The target is a DUF3077 domain-containing protein from the Pseudomonas putida group, modelled with this sequence: MPQNAPVDRPTSDPISALFTAQRAKALFTVIPGISPKKATEAASTLLECARYLDYSGTLLADSDRLGAAHHLNAMVKQLLDEIERSKKTS

The starting design is a 94-residue minibinder: MELEELKLLLEVAGDAFENYERAIKIAKENGEGLDRLITLYAKLISRYYEIFKELIEELEEEELSEEEKEIYKEMKKFLKKAKEKMPEVFKPVN

Structure prediction before any mutation:
């Protein structure tokens, strides 16, 4: 019985879905060996999409779009991690 | 705006700032290929800066719960960090 909230909580289901997506960022990884150039191009493309989703999601109060933007930002983080890791092993 | 939405905005803004700093660090080591990504993150962080500034300007502290006060405190920290770490983006205009 997970009742651990003595105060009122927001009941917005879209926000709950977004927190789940944020925790799921550990589910994505980059295939090893991707070239830094390809990783950088992918990261830039994903971030451009994320910026649009952030902009429109904020404007429309659409937490599904905000959650998608957060997923894309997590993928960009994975690409940056792989770029940094491949530099160390090259 | 709902409390959970405010929390999400703050977390997303913080993650964007971390990636911005990571991209700059990598660019210093590689030299090329990341300018577009850095520019995109600077624009994104600038947008969060404006959003947080407007939210804080509309703030009436006596109407906030303690949890809301903590979120706005973290938003103010974000604004300060952005001005300190991104001086070329947030420089005063001549």
């Amino acid at each position: 019985m997970p009742q651990n909230a003595p105060v009122d909580r927001p009941t917005s289901d879209p926000i709950s879905a977004l927190f789940t997506a944020q925790r799921a960022k550990a589910l994505f990884t980059v295939i090893p060996g991707i070239s830094p150039k390809k990783a950088t191009e992918a990261a830039s493309t994903l971030l451009e999409c994320a910026r649009y989703l952030d902009y429109s999601g904020t404007l429309l109060a659409d937490s599904d779009r905000l959650g998608a933007a957060h997923h894309l930002n997590a993928m960009v983080k994975q690409l940056l991690d792989e770029i940094e890791r491949s530099k160390k092993t090259s | 705006m709902e409390l959970e939405e405010l929390k999400l905005l703050l977390e997303v803004a913080g993650d964007a700032f971390e990636n911005y700093e990571r991209a700059i660090k990598i660019a210093k080591e590689n030299g090329e290929g990341l300018d577009r990504l850095i520019t995109l993150y600077a624009k994104l962080i600038s947008r969060y800066y404006e959003i947080f500034k407007e939210l804080i300007e509309e703030l009436e502290e006596e109407e906030l719960s303690e949890e809301e006060k903590e979120i706005y405190k973290e938003m103010k920290k974000f604004l300060k960090k952005a001005k300190e770490k991104m001086p070329e983006v947030f420089k005063p205009v001549n």

The site is a mostly helical surface of the target, where hydrophobic residues such as L47, L66, V76 and L80 lie among polar and charged ones. The binder's first helix lays L8 against target L66, V12 against H70 and I26 against L80, while its R22 forms salt bridges with D81 and E84. Its second helix gathers L37, L40 and Y41 around target L47 and continues toward target R51, D54 and Y55.

All the structures and effects here are model predictions, untested by experiment. Each trial alters the baseline, meaning the best design so far, and its changes carry forward only if they improve on it.

Trial 1 is L34V+I51V, and this variant of the baseline is predicted to be an equally effective binder. Both changes shorten side chains on the second helix. V34 only grazes target T40, where leucine rests against it, and V51 gives up a faint contact with target T58. Neither contact seems to contribute much.

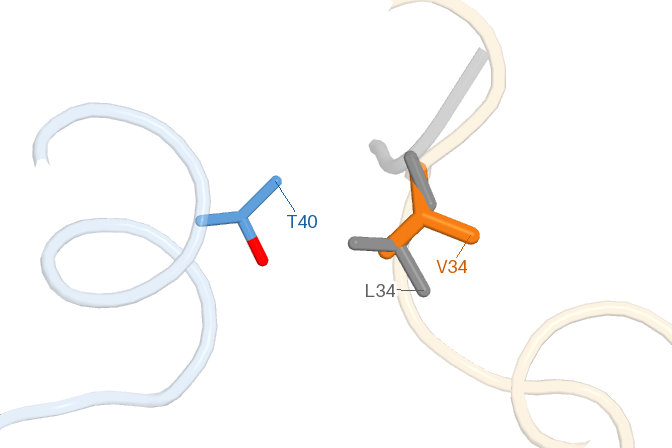
L34V beside target T40, with the old side chain in gray, the new one in orange and the target's residues in blue. Only one of the repeated predictions is pictured each time, with dashes for its possible hydrogen bonds; some don't hold up in repeat predictions, and the text doesn't count them.

In trial 2, the binder carrying E5N+Y41Q shows essentially no change in predicted affinity. On the first helix, N5 reaches target S63 and L66, where glutamate has no lasting contact. On the second, Q41 keeps target L47 but loses the tyrosine's contact with V76. The gain and loss may cancel, or both may be small.

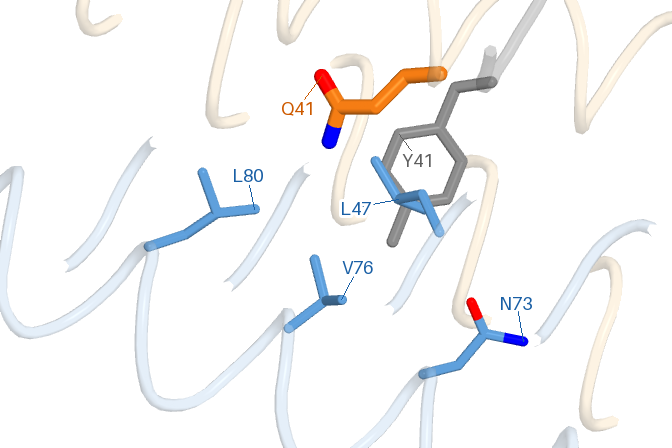
Y41Q among target L47, N73, V76 and L80.

Trial 3, I26Y+L37Y, makes for a worse binder in the model. In the baseline, I26 sits against target L80 and E84, and L37 against target A43 and L47. The variant cannot be placed reliably on the target, so its contacts are unknown. One or both rings may be too bulky for spots that suit aliphatic side chains.

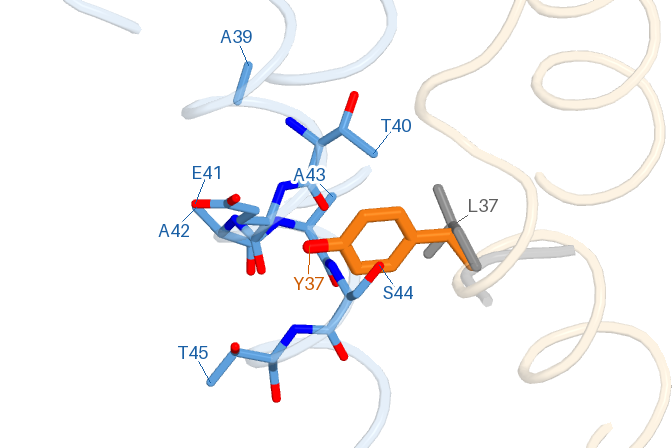
L37Y near target T40, A43 and S44, with the variant laid onto the baseline's pose.

With L40Q in trial 4, predicted binding stays level. The leucine, on the second helix, lies across target S44, L47, E48 and R51. Glutamine keeps L47 and adds a hydrogen bond to the backbone of S44, which may make up for the packing it gives away.

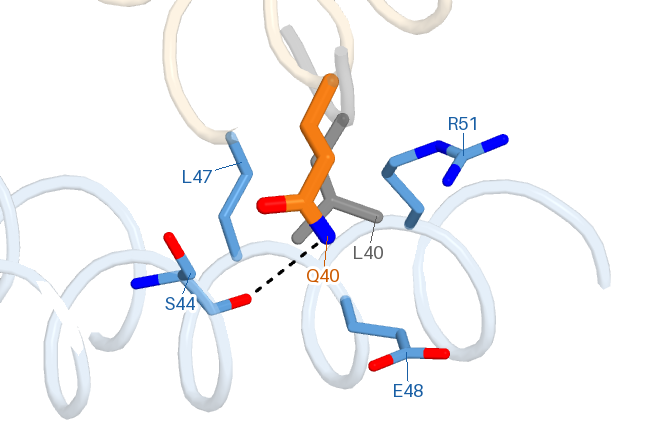
L40Q with target S44, L47, E48 and R51.

Trial 5 introduces E4Y, which is expected to bind about as well as the baseline. The glutamate, near the start of the first helix, has no persistent partner on the target, and tyrosine merely brushes target F19 and S63. So glancing a contact probably buries too little of the ring to matter.

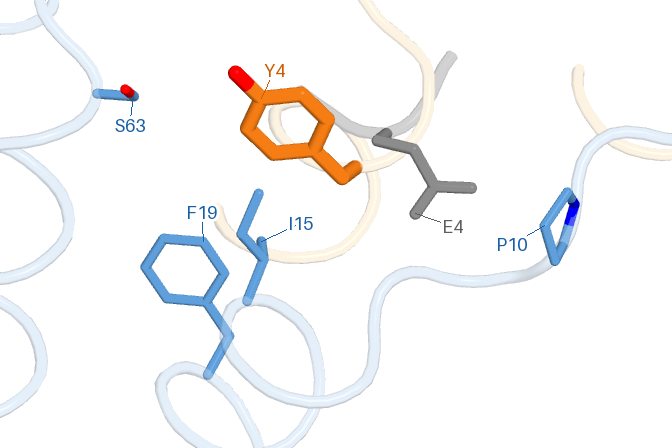
E4Y with target P10, I15, F19 and S63.

In trial 6, E29W+R36H shows about the same computed affinity as the baseline. E29, late in the first helix, only skims target K87, whereas tryptophan lies against E84, K87 and K88. On the second helix, H36 loses the arginine's salt bridge to target E48 and most of its contact with S44, and binder L34 leaves target T40. The new packing may offset these losses.

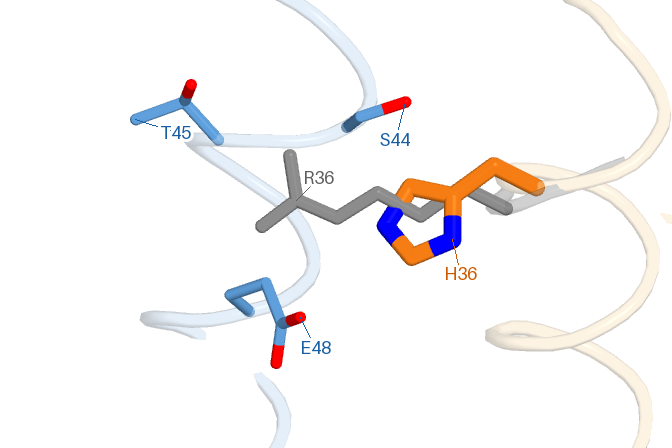
R36H beside target S44, T45 and E48.

Trial 7, Y48H, makes for a far better binder in the prediction and becomes the baseline. Both tyrosine and histidine at this second-helix position rest against target D54 and hydrogen-bond to it, so the local contacts do not explain the gain. The differences appear on the first helix, where E5 now meets target A61 and L66, and L8 meets target S63. Perhaps the shorter side chain holds D54 while letting that end of the binder settle closer.

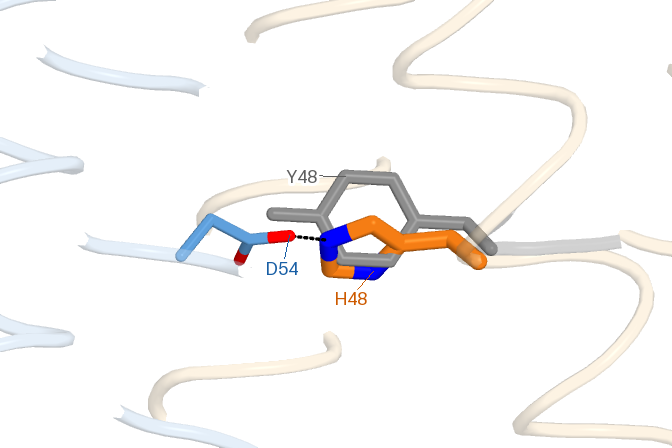
Y48H next to target D54.

Given L44F+R47F in trial 8, modelled binding holds steady. Both positions are on the second helix. F44 keeps the leucine's contacts with target R51 and D54 and adds L47 and A50. F47 stays on target Y55 and adds T58, giving up a hydrogen bond to the backbone of target R51 but also removing a positive charge from beside that arginine. The broader packing brings no evident advantage.

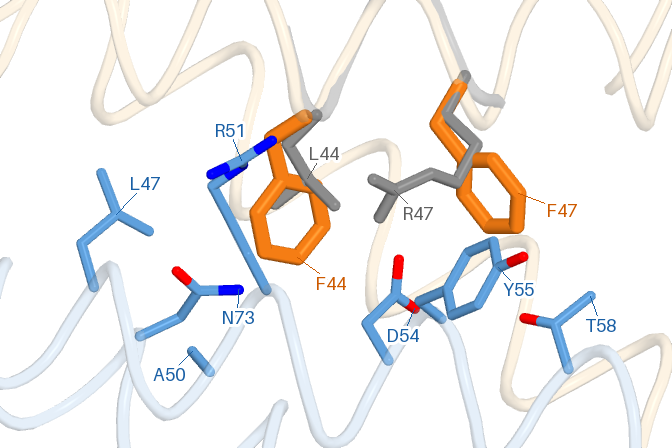
L44F+R47F with target L47, R51, D54, Y55 and T58, the old binder laid onto the new pose.

Trial 9, H48Y+L59M, is predicted to be a far weaker binder than the baseline. Binder position 59 is in a loop and has no regular target contact as either residue. The restored tyrosine still hydrogen-bonds to target D54, but binder E5 and L9 lose target L66, and L8 loses target G67. Together with trial 7, this points to position 48 as the likely cause, acting through the seating of the first helix.

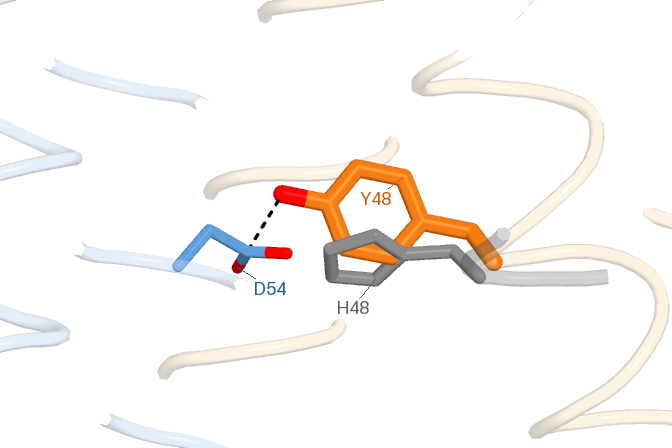
H48Y next to target D54.

In trial 10, the binder carrying E4M+Y41N shows a loss of predicted affinity. M4 has a looser hold on target S63 than glutamate now does. N41 keeps target L47 but loses the tyrosine's contact with V76 and its hydrogen bond to N73. That is a plausible cost, yet glutamine was tolerated here in trial 2, on an earlier baseline and with a different partner change. Asparagine may be too short, or M4 may share the blame.

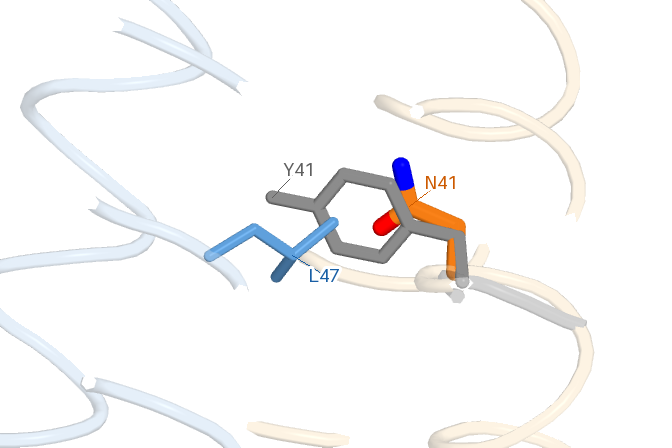
Y41N beside target L47, with the old binder laid onto the new pose.

Trial 11, D15S+A16G, makes for a better predicted binder, and both changes join H48 in the baseline. In the middle of the first helix, D15 hydrogen-bonds to target H70, while serine bonds to both H70 and N73. G16 lightly touches N73, where alanine has no stable contact. Nearby, binder E11 gains a backbone hydrogen bond with H70, V12 reaches target D54 and L9 reaches target T58, although binder L8, L40 and L44 each lose some packing. Smaller residues may let the helix nestle closer, but the two changes cannot be credited separately.

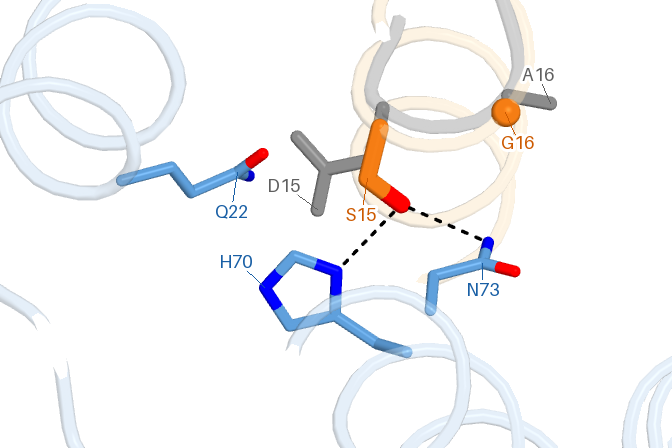
D15S+A16G with target Q22, H70 and N73, the old binder laid onto the new pose.

With R47F alone in trial 12, computed binding stays level. The binder's arginine leans on target Y55, close to the like charge of target R51. Phenylalanine removes that charge and spreads over D54, Y55 and T58. As in trial 8, this attractive-looking swap brings no clear gain, suggesting that the repulsion costs little.

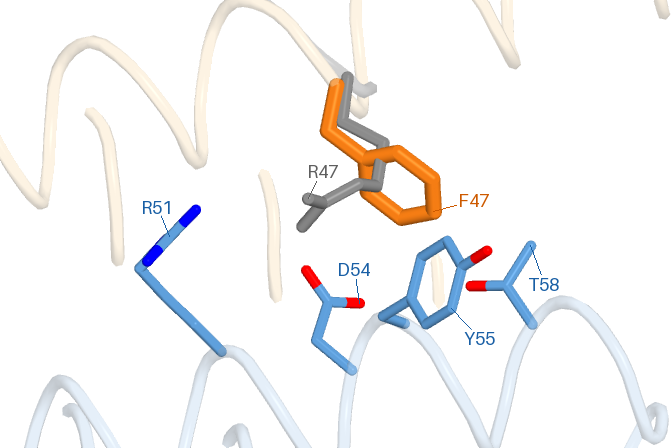
R47F among target R51, D54, Y55 and T58.

Trial 13, V12I+R47F, is modelled as a binder on a par with the baseline. F47 makes the same contacts as in trial 12. On the first helix, I12 keeps the valine's contacts with target D54 and H70 and extends to L66, but binder E11 and S15 lose their hydrogen bonds with H70. The extra methyl group seems to trade polar contacts for packing.

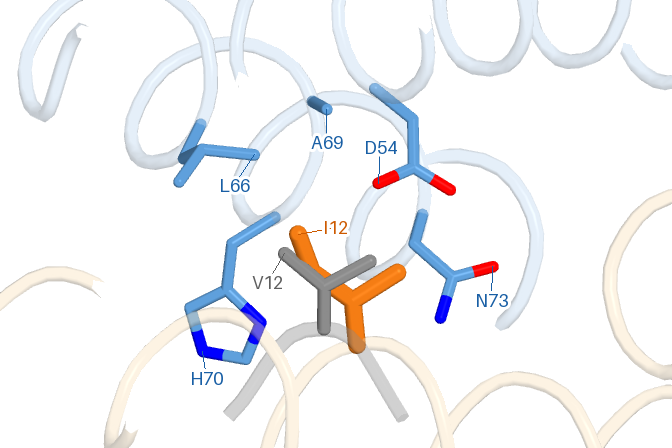
V12I with target D54, L66, A69, H70 and N73.

In trial 14, S15Y shows lower predicted affinity than the baseline. Tyrosine covers target H70, N73, A74 and K77 but forms neither of the serine's hydrogen bonds. Binder E11 also loses its backbone bond with H70, V12 leaves target D54, and E18 leaves K77. The ring probably props the first helix away from a surface that a small polar residue can approach closely.

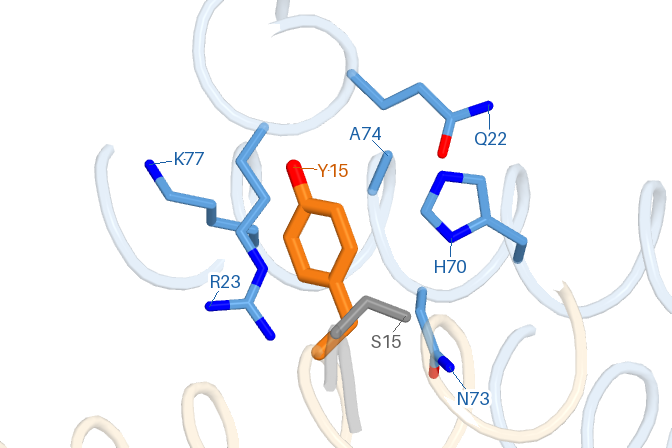
S15Y with target H70, N73, A74 and K77.

Trial 15, L9V, makes for an essentially unchanged binder in the model. This first-helix leucine touches target T58 and L66, and the shorter valine reaches only L66. Other contacts come and go along both helices, and the reach to T58 appears dispensable.

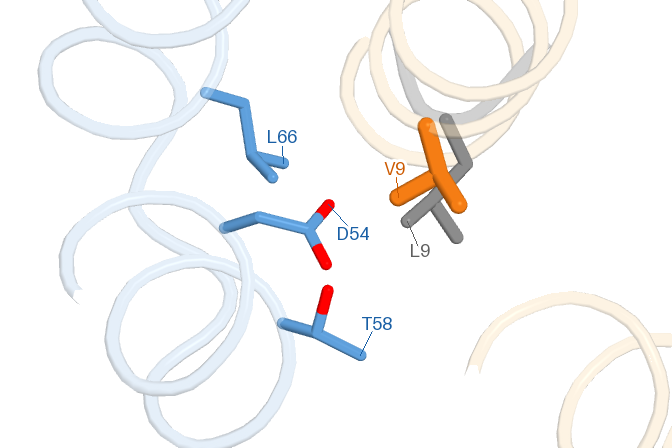
L9V near target D54, T58 and L66.

Given V12Y in trial 16, predicted binding drops sharply. Tyrosine retains target D54 and H70 and adds A69 and N73, but binder E11 loses both its packing and its backbone hydrogen bond with H70, and L9 comes off target T58. Isoleucine also disrupted E11 without a penalty, and L9V gave up T58 harmlessly, so those losses alone are an unlikely explanation. More probably, the space can take an extra methyl group but not an aromatic ring.

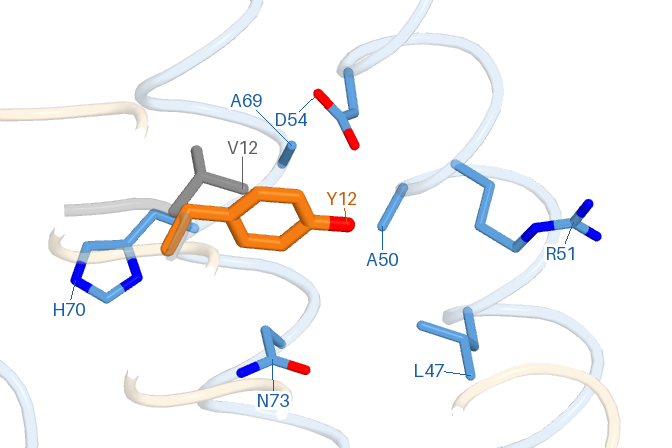
V12Y among target D54, A69, H70 and N73.

Trial 17 is K43D, a variant expected to bind as effectively as the baseline. The lysine, on the second helix, lies against target R51. Aspartate turns that contact into a salt bridge, while binder L44 loses its packing against R51. Charge pairs near a surface compete with water, and any benefit from this one may be spent on the lost packing.

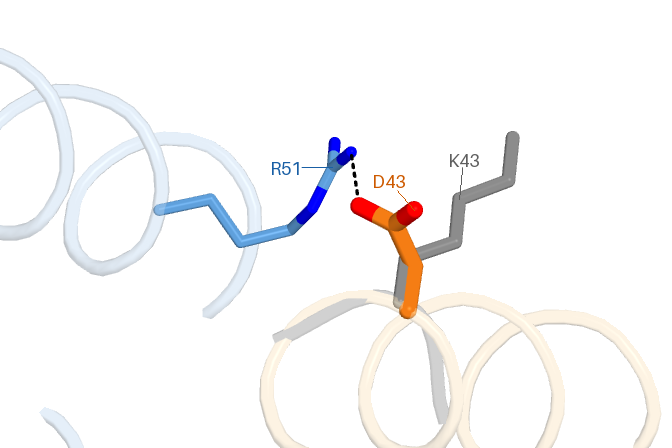
K43D beside target R51.

The best design overall is the start plus D15S+A16G+Y48H. It has a confidently modelled interface and is predicted to bind far better than the starting design. Its sequence is: MELEELKLLLEVAGSGFENYERAIKIAKENGEGLDRLITLYAKLISRHYEIFKELIEELEEEELSEEEKEIYKEMKKFLKKAKEKMPEVFKPVN

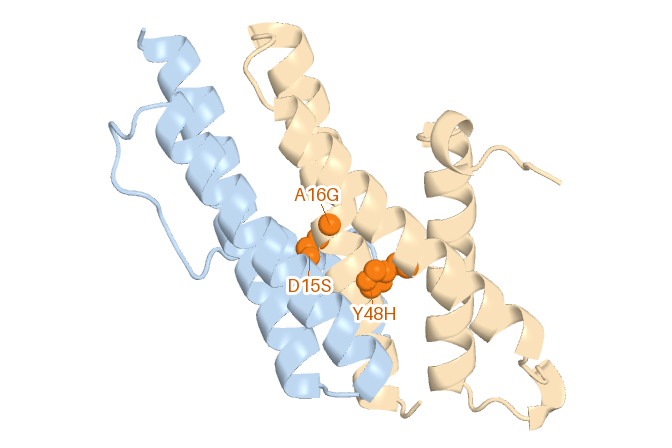
The final complex, with the target in pale blue, the binder in pale orange and the side chains changed by D15S+A16G+Y48H as orange spheres.

For this target, the predictions favor a close fit around D54, H70 and N73. The clearest preference is at binder position 48, where histidine does far better than tyrosine as the hydrogen-bonding partner of target D54. Opposite target H70 and N73, they favor compact residues on the first helix: valine or isoleucine at 12, and serine at 15 together with glycine at 16.

The rest of the modelled interface leans on hydrophobic packing, with binder L8 and L9 on target L66, I26 on target L80, and L37, L40 and Y41 around target L47. Binder N19 adds a hydrogen bond to the backbone of target N73, and R22 and R36 form salt bridges with target D81 and E48. There is latitude at binder positions 9, 40, 43 and 47, where the single changes tried make little predicted difference.

The predictions argue against tyrosine at binder positions 12, 15 and 48, and against the pairs I26Y+L37Y and E4M+Y41N, whose individual effects are unresolved. Added aromatic surface and an added salt bridge bring no clear computed gain. What they favor is smaller side chains that keep the hydrogen bonds to target D54 and H70 and appear to let the helices lie close.